Client: The target is a DUF2969 domain-containing protein from Paucilactobacillus, possibly just one domain of it: MSKKDKNIEVEIAEAVKDGKQVQQVLIGKNIVGEVKNSDGKFTAILTDGEEFNVHSFDEGIEVLLQQYHLHQG

The starting antibody Fv, numbered sequentially along each chain, is: VH: DVQLQESGPSLVKPSQTLSLTCSVTGDSVTEYLWSWIRKFPGNRLEYMGFVDGSGDTYYNPSLKSRISITRDTSKNQYYLDLNSVTTEDTATYYCANQTYGYWGQGTLVTVSA VL: DIVLTQSPATLSVTPGNSVSLSCRASQSIDSFLHWYQQKSHESPRLLIKYAKYKESGIPSRFSGSGSGTDFTLSINSVETEDFGMYFCQQSFQLISTFGGGTKLEIK

This is the structural model for those sequences.
């Protein structure tokens, strides 16, 4: 399955934490994680707190979707 | 079903304070980001500032000495005060939640002697 | 400030044809680019957020693409209800900026 096919039900909600915007990622109203941008450095953060350094917002989204699918089996 | 509605005067004299209210229904002003945006004659949009879910405010530097955004969580409202207005502040003012793209209908405020 | 340059300023199209609208940023904004439609006497309506994520209820004929500095809104088979103004907005900074708009009008 291509990465392009995985964006159909992704919702993104915004918040500000410690003076920086955080983008919470949801599938079907369930939070799967967030992507944080700290001065151009992006981190994808799962709901259990596991973090992944990424190079862009899009890479962060892809990591969260991949982890979500792995946990679904 | 989130709705935003601007209210306030349509005419303000120069040097006075422009004060507007945004009434929000369908969601809480303690969630997400709640903005004020204005559209000048000629279709130029300017982002003025926002209040976040915790009540912290962030302002456009071009307005920082004149702008104040506040909220009343019990009324589910947030407010714009813009001090010392001039005719250059004539615009349509919108309140908005940018996360889900909910905007009020806008209110034209004319600054004139 | 990050300047967003939209082109063309006016785009005339016959219903049924497809169009592409451009938004170019003065510096990289990653994917922090959003598209709005505004019809006469209406408030803006969010179409696409973060370059490519279509908002709920937006017709499938709308799509967005791009990252970095060059972004495109595509409308396949334009319908009469699509005519109006289109604006891009960047949210890479906490305080956003908007493009100058593209007017989509009937040919």
């Amino acid at each position: 399955m291509s990465k392009k096919d995985k964006n159909i039900e992704v919702e993104i909600a915004e918040a500000v934490k410690d003076g920086k915007q955080v983008q919470q990622v949801l599938i079907g109203k369930n939070i799967v994680g967030e992507v944080k941008n700290s001065d151009g450095k992006f981190t994808a953060i799962l709901t259990d707190g596991e973090e992944f350094n990424v190079h862009s917002f899009d890479e962060g989204i892809e990591v969260l979707l991949q982890q979500y699918h792995l946990h679904q089996g | 079903d989130v709705q935003l509605q601007e209210s306030g005067p349509s005419l303000v004299k120069p040097s006075q304070t422009l004060s507007l209210t945004c009434s929000v229904t369908g969601d809480s002003v303690t969630e997400y980001l709640w903005s004020w945006i204005r559209k000048f004659p000629g279709n130029r949009l300017e982002y003025m500032g926002f209040v976040d879910g915790s009540g912290d405010t962030y302002y456009n530097p071009s307005l920082k000495s004149r702008i104040s955004i506040t909220r009343d969580t019990s009324k589910n409202q947030y407010y714009l005060d813009l001090n010392s207005v001039t005719t250059e502040d004539t615009a349509t003012y919108y309140c908005a939640n940018q996360t889900y793209g909910y905007w009020g209908q806008g209110t034209l405020v004319t600054v004139s002697a | 400030d990050i300047v967003l340059t939209q082109s063309p300023a006016t785009l005339s199209v016959t219903p049924g044809n497809s169009v592409s609208l451009s938004c170019r940023a003065s510096q990289s904004i990653d994917s922090f680019l959003h598209w709005y439609q505004q019809k006469s006497h209406e408030s803006p309506r969010l179409l696409i957020k973060y370059a490519k994520y279509k908002e709920s209820g937006i017709p499938s004929r709308f799509s967005g693409s791009g990252s970095g500095t060059d972004f495109t809104l595509s409308i396949n088979s334009v319908e009469t209800e699509d005519f109006g103004m289109y604006f891009c907005q960047q949210s890479f900074q906490l305080i956003s900026t908007f493009g100058g708009g593209t007017k989509l009008e009937i040919k």

Consultant: Every structure and binding outcome here is a computational prediction, and none comes from an experiment.

Client: The first candidate changes light Asp30 to Phe, Tyr50 to Lys, Lys52 to His and Phe92 to Ser. How does it fare?

Consultant: It is predicted to bind far more weakly, with no reliable placement on the target. Originally, light Asp30 rests against target Phe42 and Ser56 and hydrogen-bonds to the Phe57 backbone. Light Tyr50 touches target Ile12, Glu14, Gln23 and Phe57, hydrogen-bonding to Glu14. The other two make only glancing contact, but no single mutation can be blamed.

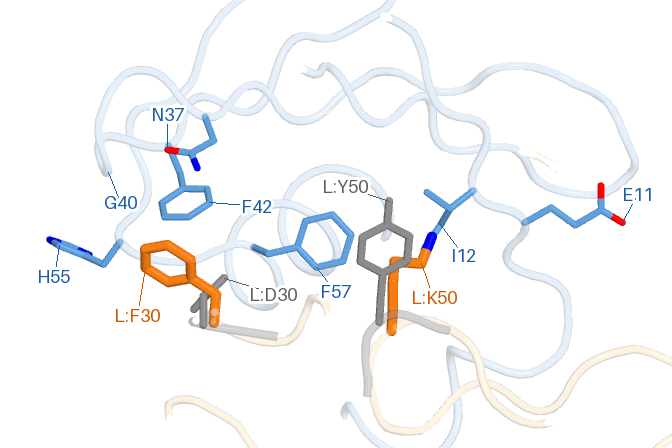
Light Asp30 to Phe and Tyr50 to Lys are overlaid on the earlier pose, with old side chains gray, new ones orange, and target residues including Ile12, Phe42 and Phe57 blue. Here and below, any dashes link polar atoms that lie close in one sampled model; the text counts only contacts that most of the models share.

Client: What about light Asp30 to His alone?

Consultant: Predicted binding is much weaker, and no convincing complex forms. A bulky ring in CDR-L1 may be unable to reproduce the carboxylate's hydrogen bond to the target backbone.

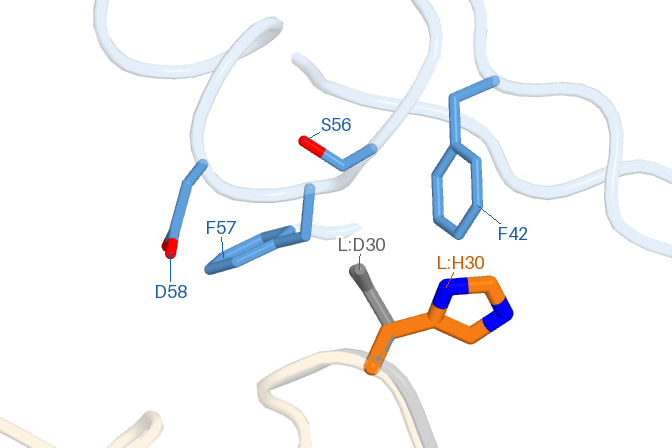
Light Asp30 to His is overlaid near target Phe42, Ser56 and Phe57.

Client: And light Tyr53 to Met?

Consultant: This candidate is predicted to bind far more weakly. The CDR-L2 tyrosine lies against target Val10 and Ile12, and a flat ring may cover those hydrophobic side chains better than flexible methionine. The new contacts are uncertain.

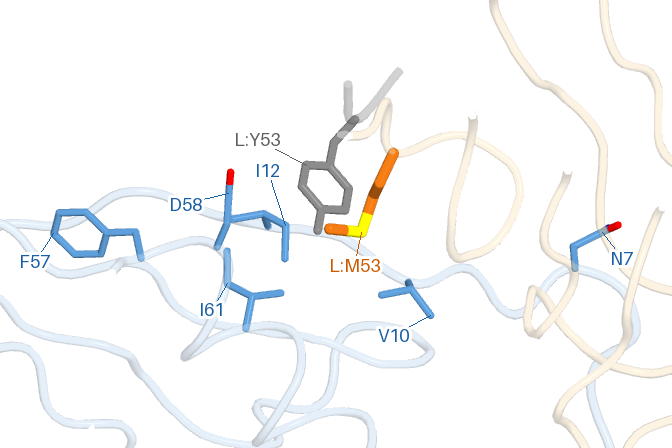
Light Tyr53 to Met appears with target Val10 and Ile12.

Client: What does light Tyr50 to Leu do?

Consultant: It greatly weakens predicted binding, leaving no trustworthy pose. Leucine keeps this CDR-L2 position hydrophobic, but lacks both the broad ring and the hydroxyl that bonds to target Glu14. Both losses could matter.

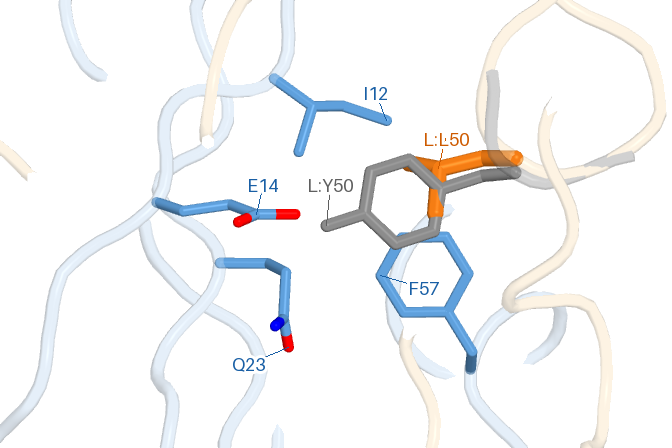
Light Tyr50 to Leu is overlaid among target Ile12, Glu14, Gln23 and Phe57.

Client: How about heavy Thr99 to Tyr?

Consultant: The Fv is expected to bind much more weakly, and its placement becomes uncertain. This CDR-H3 threonine sits against target Ala13 and Glu14, where there may be too little room for a ring.

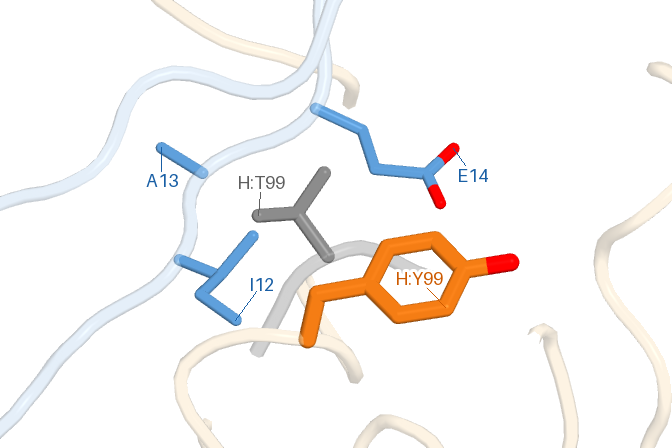
Heavy Thr99 to Tyr is shown beside target Ile12, Ala13 and Glu14.

Client: Suppose we combine light Asp30 to Ser, Lys52 to Arg, Tyr53 to Met and Leu94 to Ile?

Consultant: Together they are predicted to bind far more weakly, without a dependable pose. The methionine is damaging alone and might suffice to explain this. Light Asp30's contacts and light Leu94's contact with target Gln21 are also at stake.

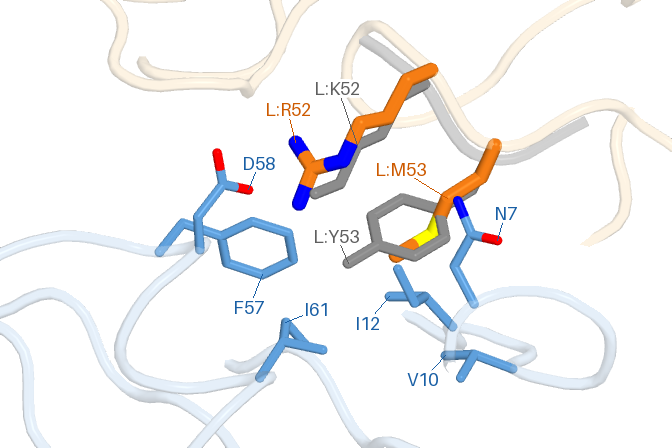
Light Tyr53 to Met and Lys52 to Arg are overlaid near target Val10, Ile12 and Asp58.

Client: What happens with light Ser31 to Thr?

Consultant: Modelled binding weakens sharply, so the starting design remains the running best. The CDR-L1 serine hydrogen-bonds to Asp58 on a target helix. Threonine also has a hydroxyl, so its extra methyl may cause crowding, though no reliable structure confirms that.

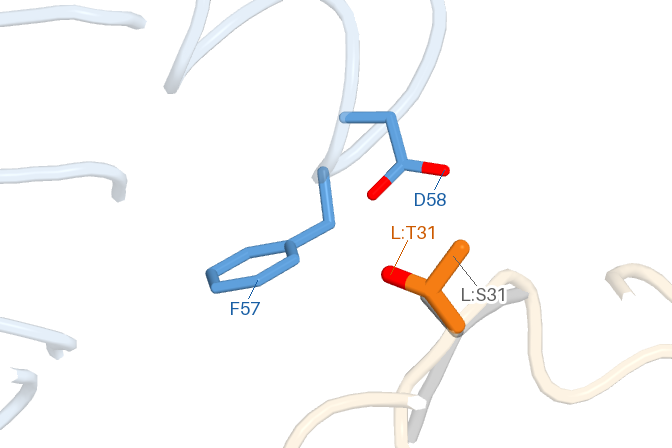
Light Ser31 to Thr is overlaid beside target Phe57 and Asp58.

Client: And heavy Tyr32 to Asp?

Consultant: This candidate is predicted to bind more tightly and becomes the running best. The CDR-H1 tyrosine leans on target Ala13, whereas aspartate only grazes target Glu14. Heavy Gln98 gains contact with that glutamate, so the benefit may come indirectly, from neighbouring loops settling differently.

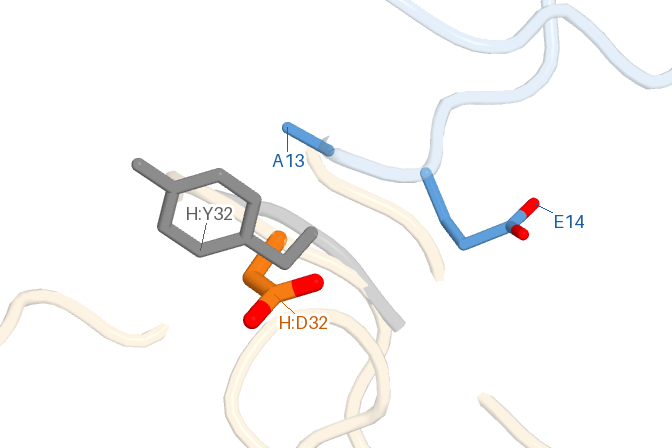
Heavy Tyr32 to Asp appears with target Ala13 and Glu14.

Client: How does light Asp30 to Pro compare with that?

Consultant: It is predicted to bind far more weakly, with no settled pose, and is dropped. Proline's side chain cannot hydrogen-bond to the target Phe57 backbone, and its rigidity may also distort the loop.

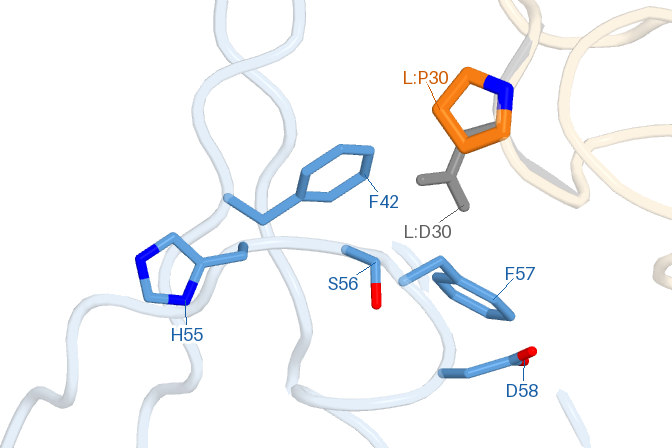
Light Asp30 to Pro is overlaid near target Phe42, Ser56 and Phe57.

Client: What about heavy Val29 to Ile with light Ser31 to Ala, Glu55 to Val and Gln93 to Gly?

Consultant: Tighter binding is predicted, and all four join the running best. Light Ala31 trades serine's hydrogen bond to target Asp58 for contact with target Phe57, a suitable partner for a methyl group. In CDR-L3, light Gln93 only brushes target Gln21, while light Gly93 and Phe92 now hydrogen-bond to it through their backbones, perhaps helped by glycine's flexibility. Heavy position 29 and light position 55 have no lasting target contact before or after. The credit cannot be assigned to any one mutation.

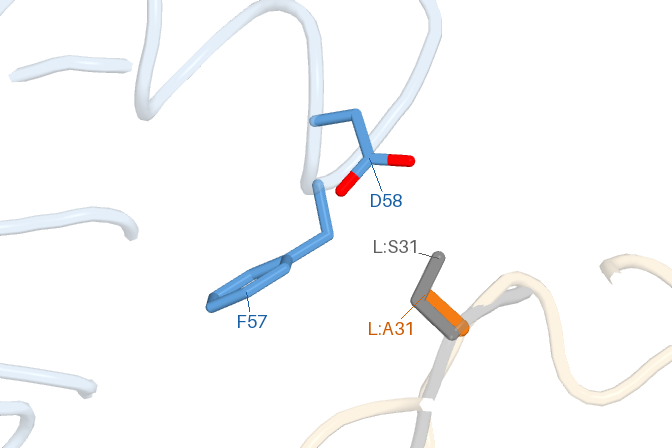
Light Ser31 to Ala is shown with target Phe57 and Asp58.

Client: And light Ala51 to Val?

Consultant: It is predicted to bind more tightly and is carried forward. Neither residue at this CDR-L2 position consistently touches the target, and light Lys52 loses a salt bridge to target Asp58. The contacts do not explain the gain.

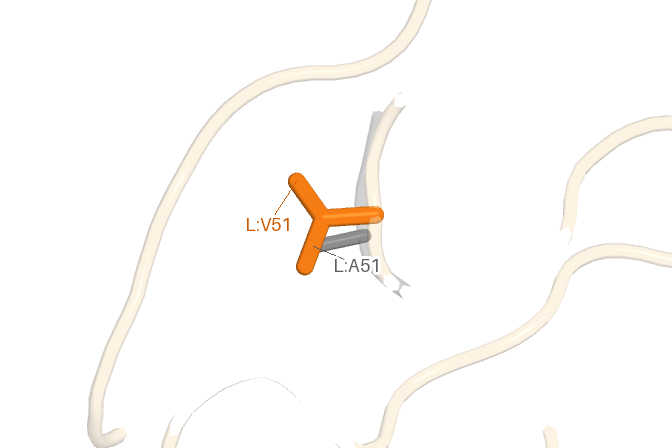
Light Ala51 to Val is shown with no target residue close enough to draw.

Client: What does heavy Gln98 to Lys do?

Consultant: Predicted binding becomes far weaker, with no credible pose. The CDR-H3 glutamine lies against target Glu14. Lysine might seem a natural partner for that acid, but light Lys49 already forms a salt bridge with it, so another positive charge may fit poorly.

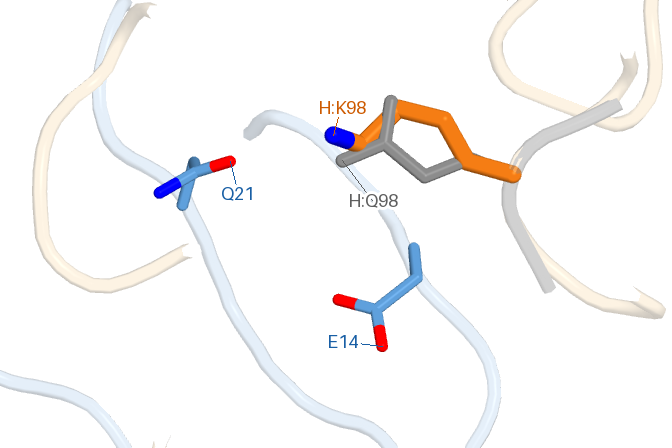
Heavy Gln98 to Lys is overlaid near target Glu14 and Gln21.

Client: How about light Asp30 to Thr?

Consultant: It is expected to bind much more weakly, and its contacts are unresolved. Even a small polar residue fails to substitute, suggesting that aspartate's particular shape and charge suit the target backbone at Phe57.

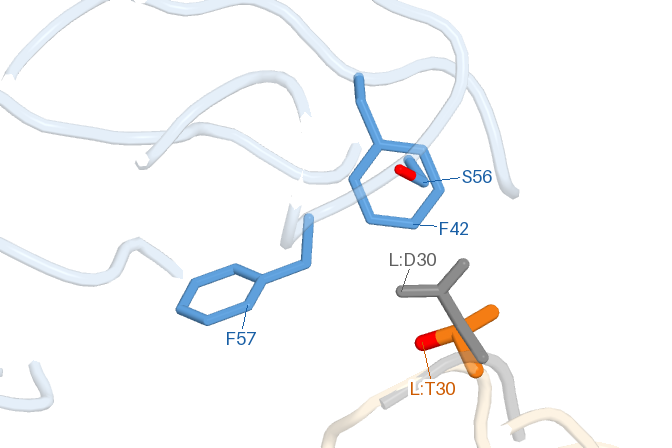
Light Asp30 to Thr appears with target Phe42, Ser56 and Phe57.

Client: And light Tyr50 to Phe?

Consultant: This candidate is predicted to bind more weakly, so tyrosine stays. The ring still meets target Ile12, Glu14, Gln23 and Phe57, but the hydrogen bonds that tyrosine makes to Glu14 and Gln23 in the running best disappear. The hydroxyl seems to contribute, and leucine's larger loss on the starting design suggests that the ring does too.

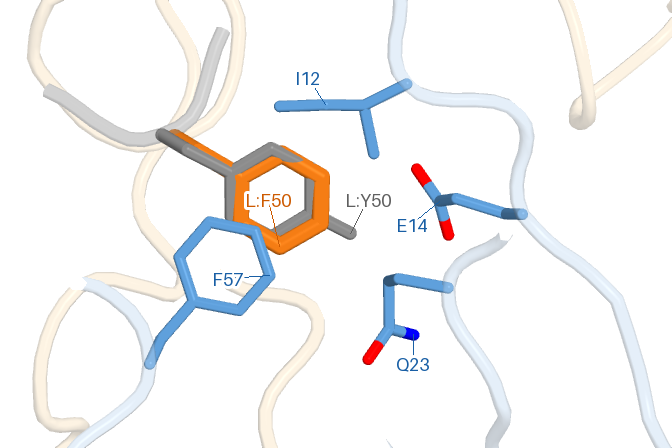
Light Tyr50 to Phe sits among target Ile12, Glu14, Gln23 and Phe57.

Client: What happens with light Gly93 to Asp?

Consultant: Predicted binding is essentially unchanged, and the running best keeps glycine. Its backbone hydrogen bond to target Gln21 gives way to a faint contact, so that bond alone appears dispensable.

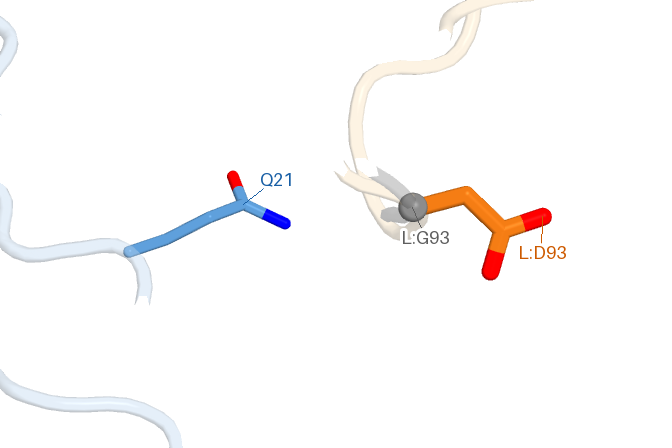
Light Gly93 to Asp is shown beside target Gln21.

Client: How does heavy Tyr58 to Met fare?

Consultant: It is predicted to bind far more weakly. The CDR-H2 tyrosine covers target Val16, while methionine makes no stable contact. Heavy Leu33 also loses touch with that valine, and light Ser91 and Gly93 lose their backbone hydrogen bonds to target Gln21. The ring may brace this whole side of the interface.

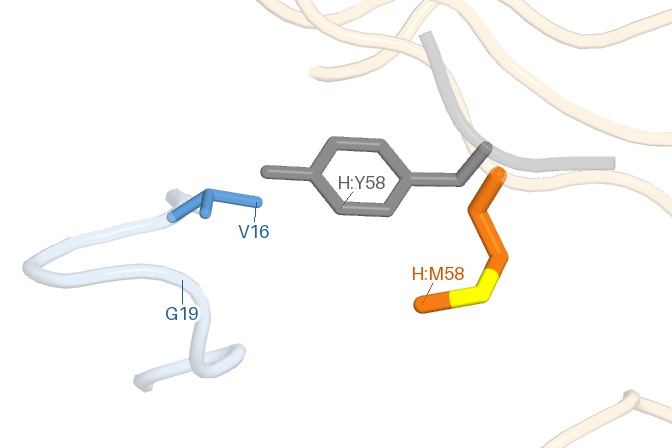
Heavy Tyr58 to Met appears with target Val16 and Gly19.

Client: And heavy Asp52 to Met?

Consultant: Computed binding is much weaker, with no reliable pose. This CDR-H2 aspartate hardly reaches target Val16, so its contacts do not account for the loss.

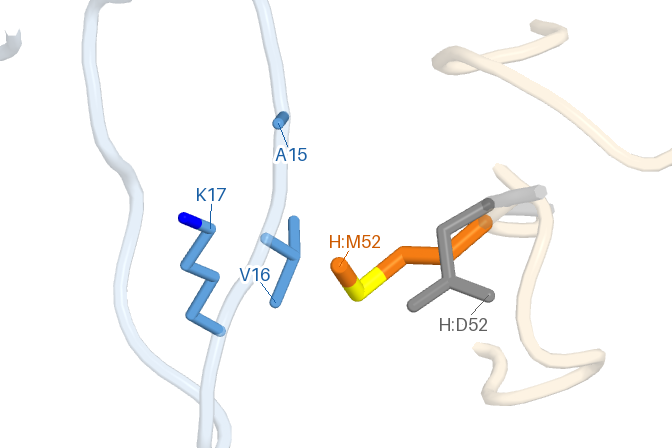
Heavy Asp52 to Met is overlaid near target Ala15, Val16 and Lys17.

Client: What about heavy Leu33 to Ile?

Consultant: It is predicted to bind about as tightly, and leucine stays. In CDR-H1, leucine touches target Glu14, Ala15 and Val16. Isoleucine keeps the first two, and its similar size and hydrophobicity apparently suffice.

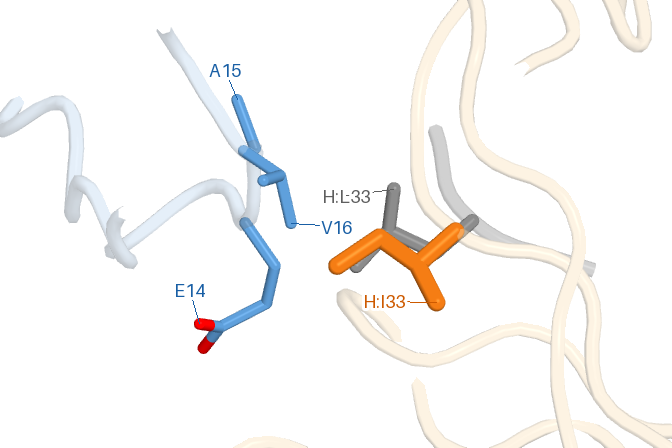
Heavy Leu33 to Ile is shown with target Glu14, Ala15 and Val16.

Client: Which design is best overall?

Consultant: The one carrying heavy Val29 to Ile and Tyr32 to Asp, plus light Ser31 to Ala, Ala51 to Val, Glu55 to Val and Gln93 to Gly. It is predicted to bind far more tightly than the start, with a confidently modelled interface. Its sequence is: VH: DVQLQESGPSLVKPSQTLSLTCSVTGDSITEDLWSWIRKFPGNRLEYMGFVDGSGDTYYNPSLKSRISITRDTSKNQYYLDLNSVTTEDTATYYCANQTYGYWGQGTLVTVSA VL: DIVLTQSPATLSVTPGNSVSLSCRASQSIDAFLHWYQQKSHESPRLLIKYVKYKVSGIPSRFSGSGSGTDFTLSINSVETEDFGMYFCQQSFGLISTFGGGTKLEIK

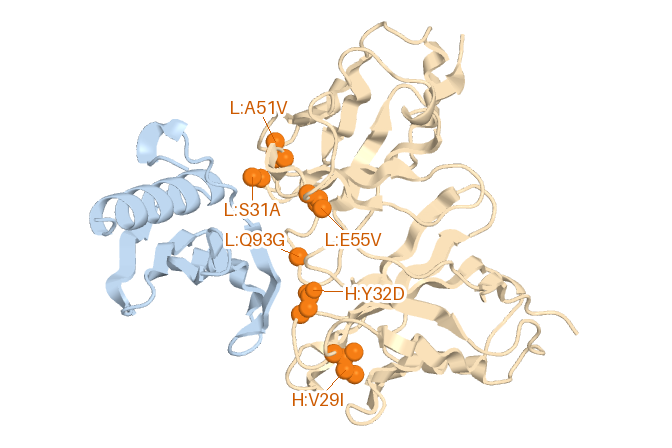
The final complex shows the target in pale blue and the binder in pale orange, with side chains that differ from the start as orange spheres.

Client: So what does this target want from a binder?

Consultant: The predictions favor aspartate at light 30, bonding to the target Phe57 backbone, and tyrosine at light 50, offering a ring and a hydroxyl to target Glu14 and Gln23. They also favor rings over hydrophobic target residues: light Tyr53 on Ile12 and heavy Tyr58 on Val16. Heavy Gln98 and Thr99 suit the target's Ala13 to Glu14 stretch, and heavy 33 accepts leucine or isoleucine. Light Phe32, light Lys49 and heavy Phe50 also make contacts, but no candidate varies them.

The predicted gains come around that core, from heavy Asp32, light Val51, and a combination that includes a small light Ala31 and brings the CDR-L3 backbone to target Gln21. The predictions argue against replacing light Asp30 or those three tyrosines, and against threonine at light 31, methionine at heavy 52, lysine at heavy 98 and tyrosine at heavy 99.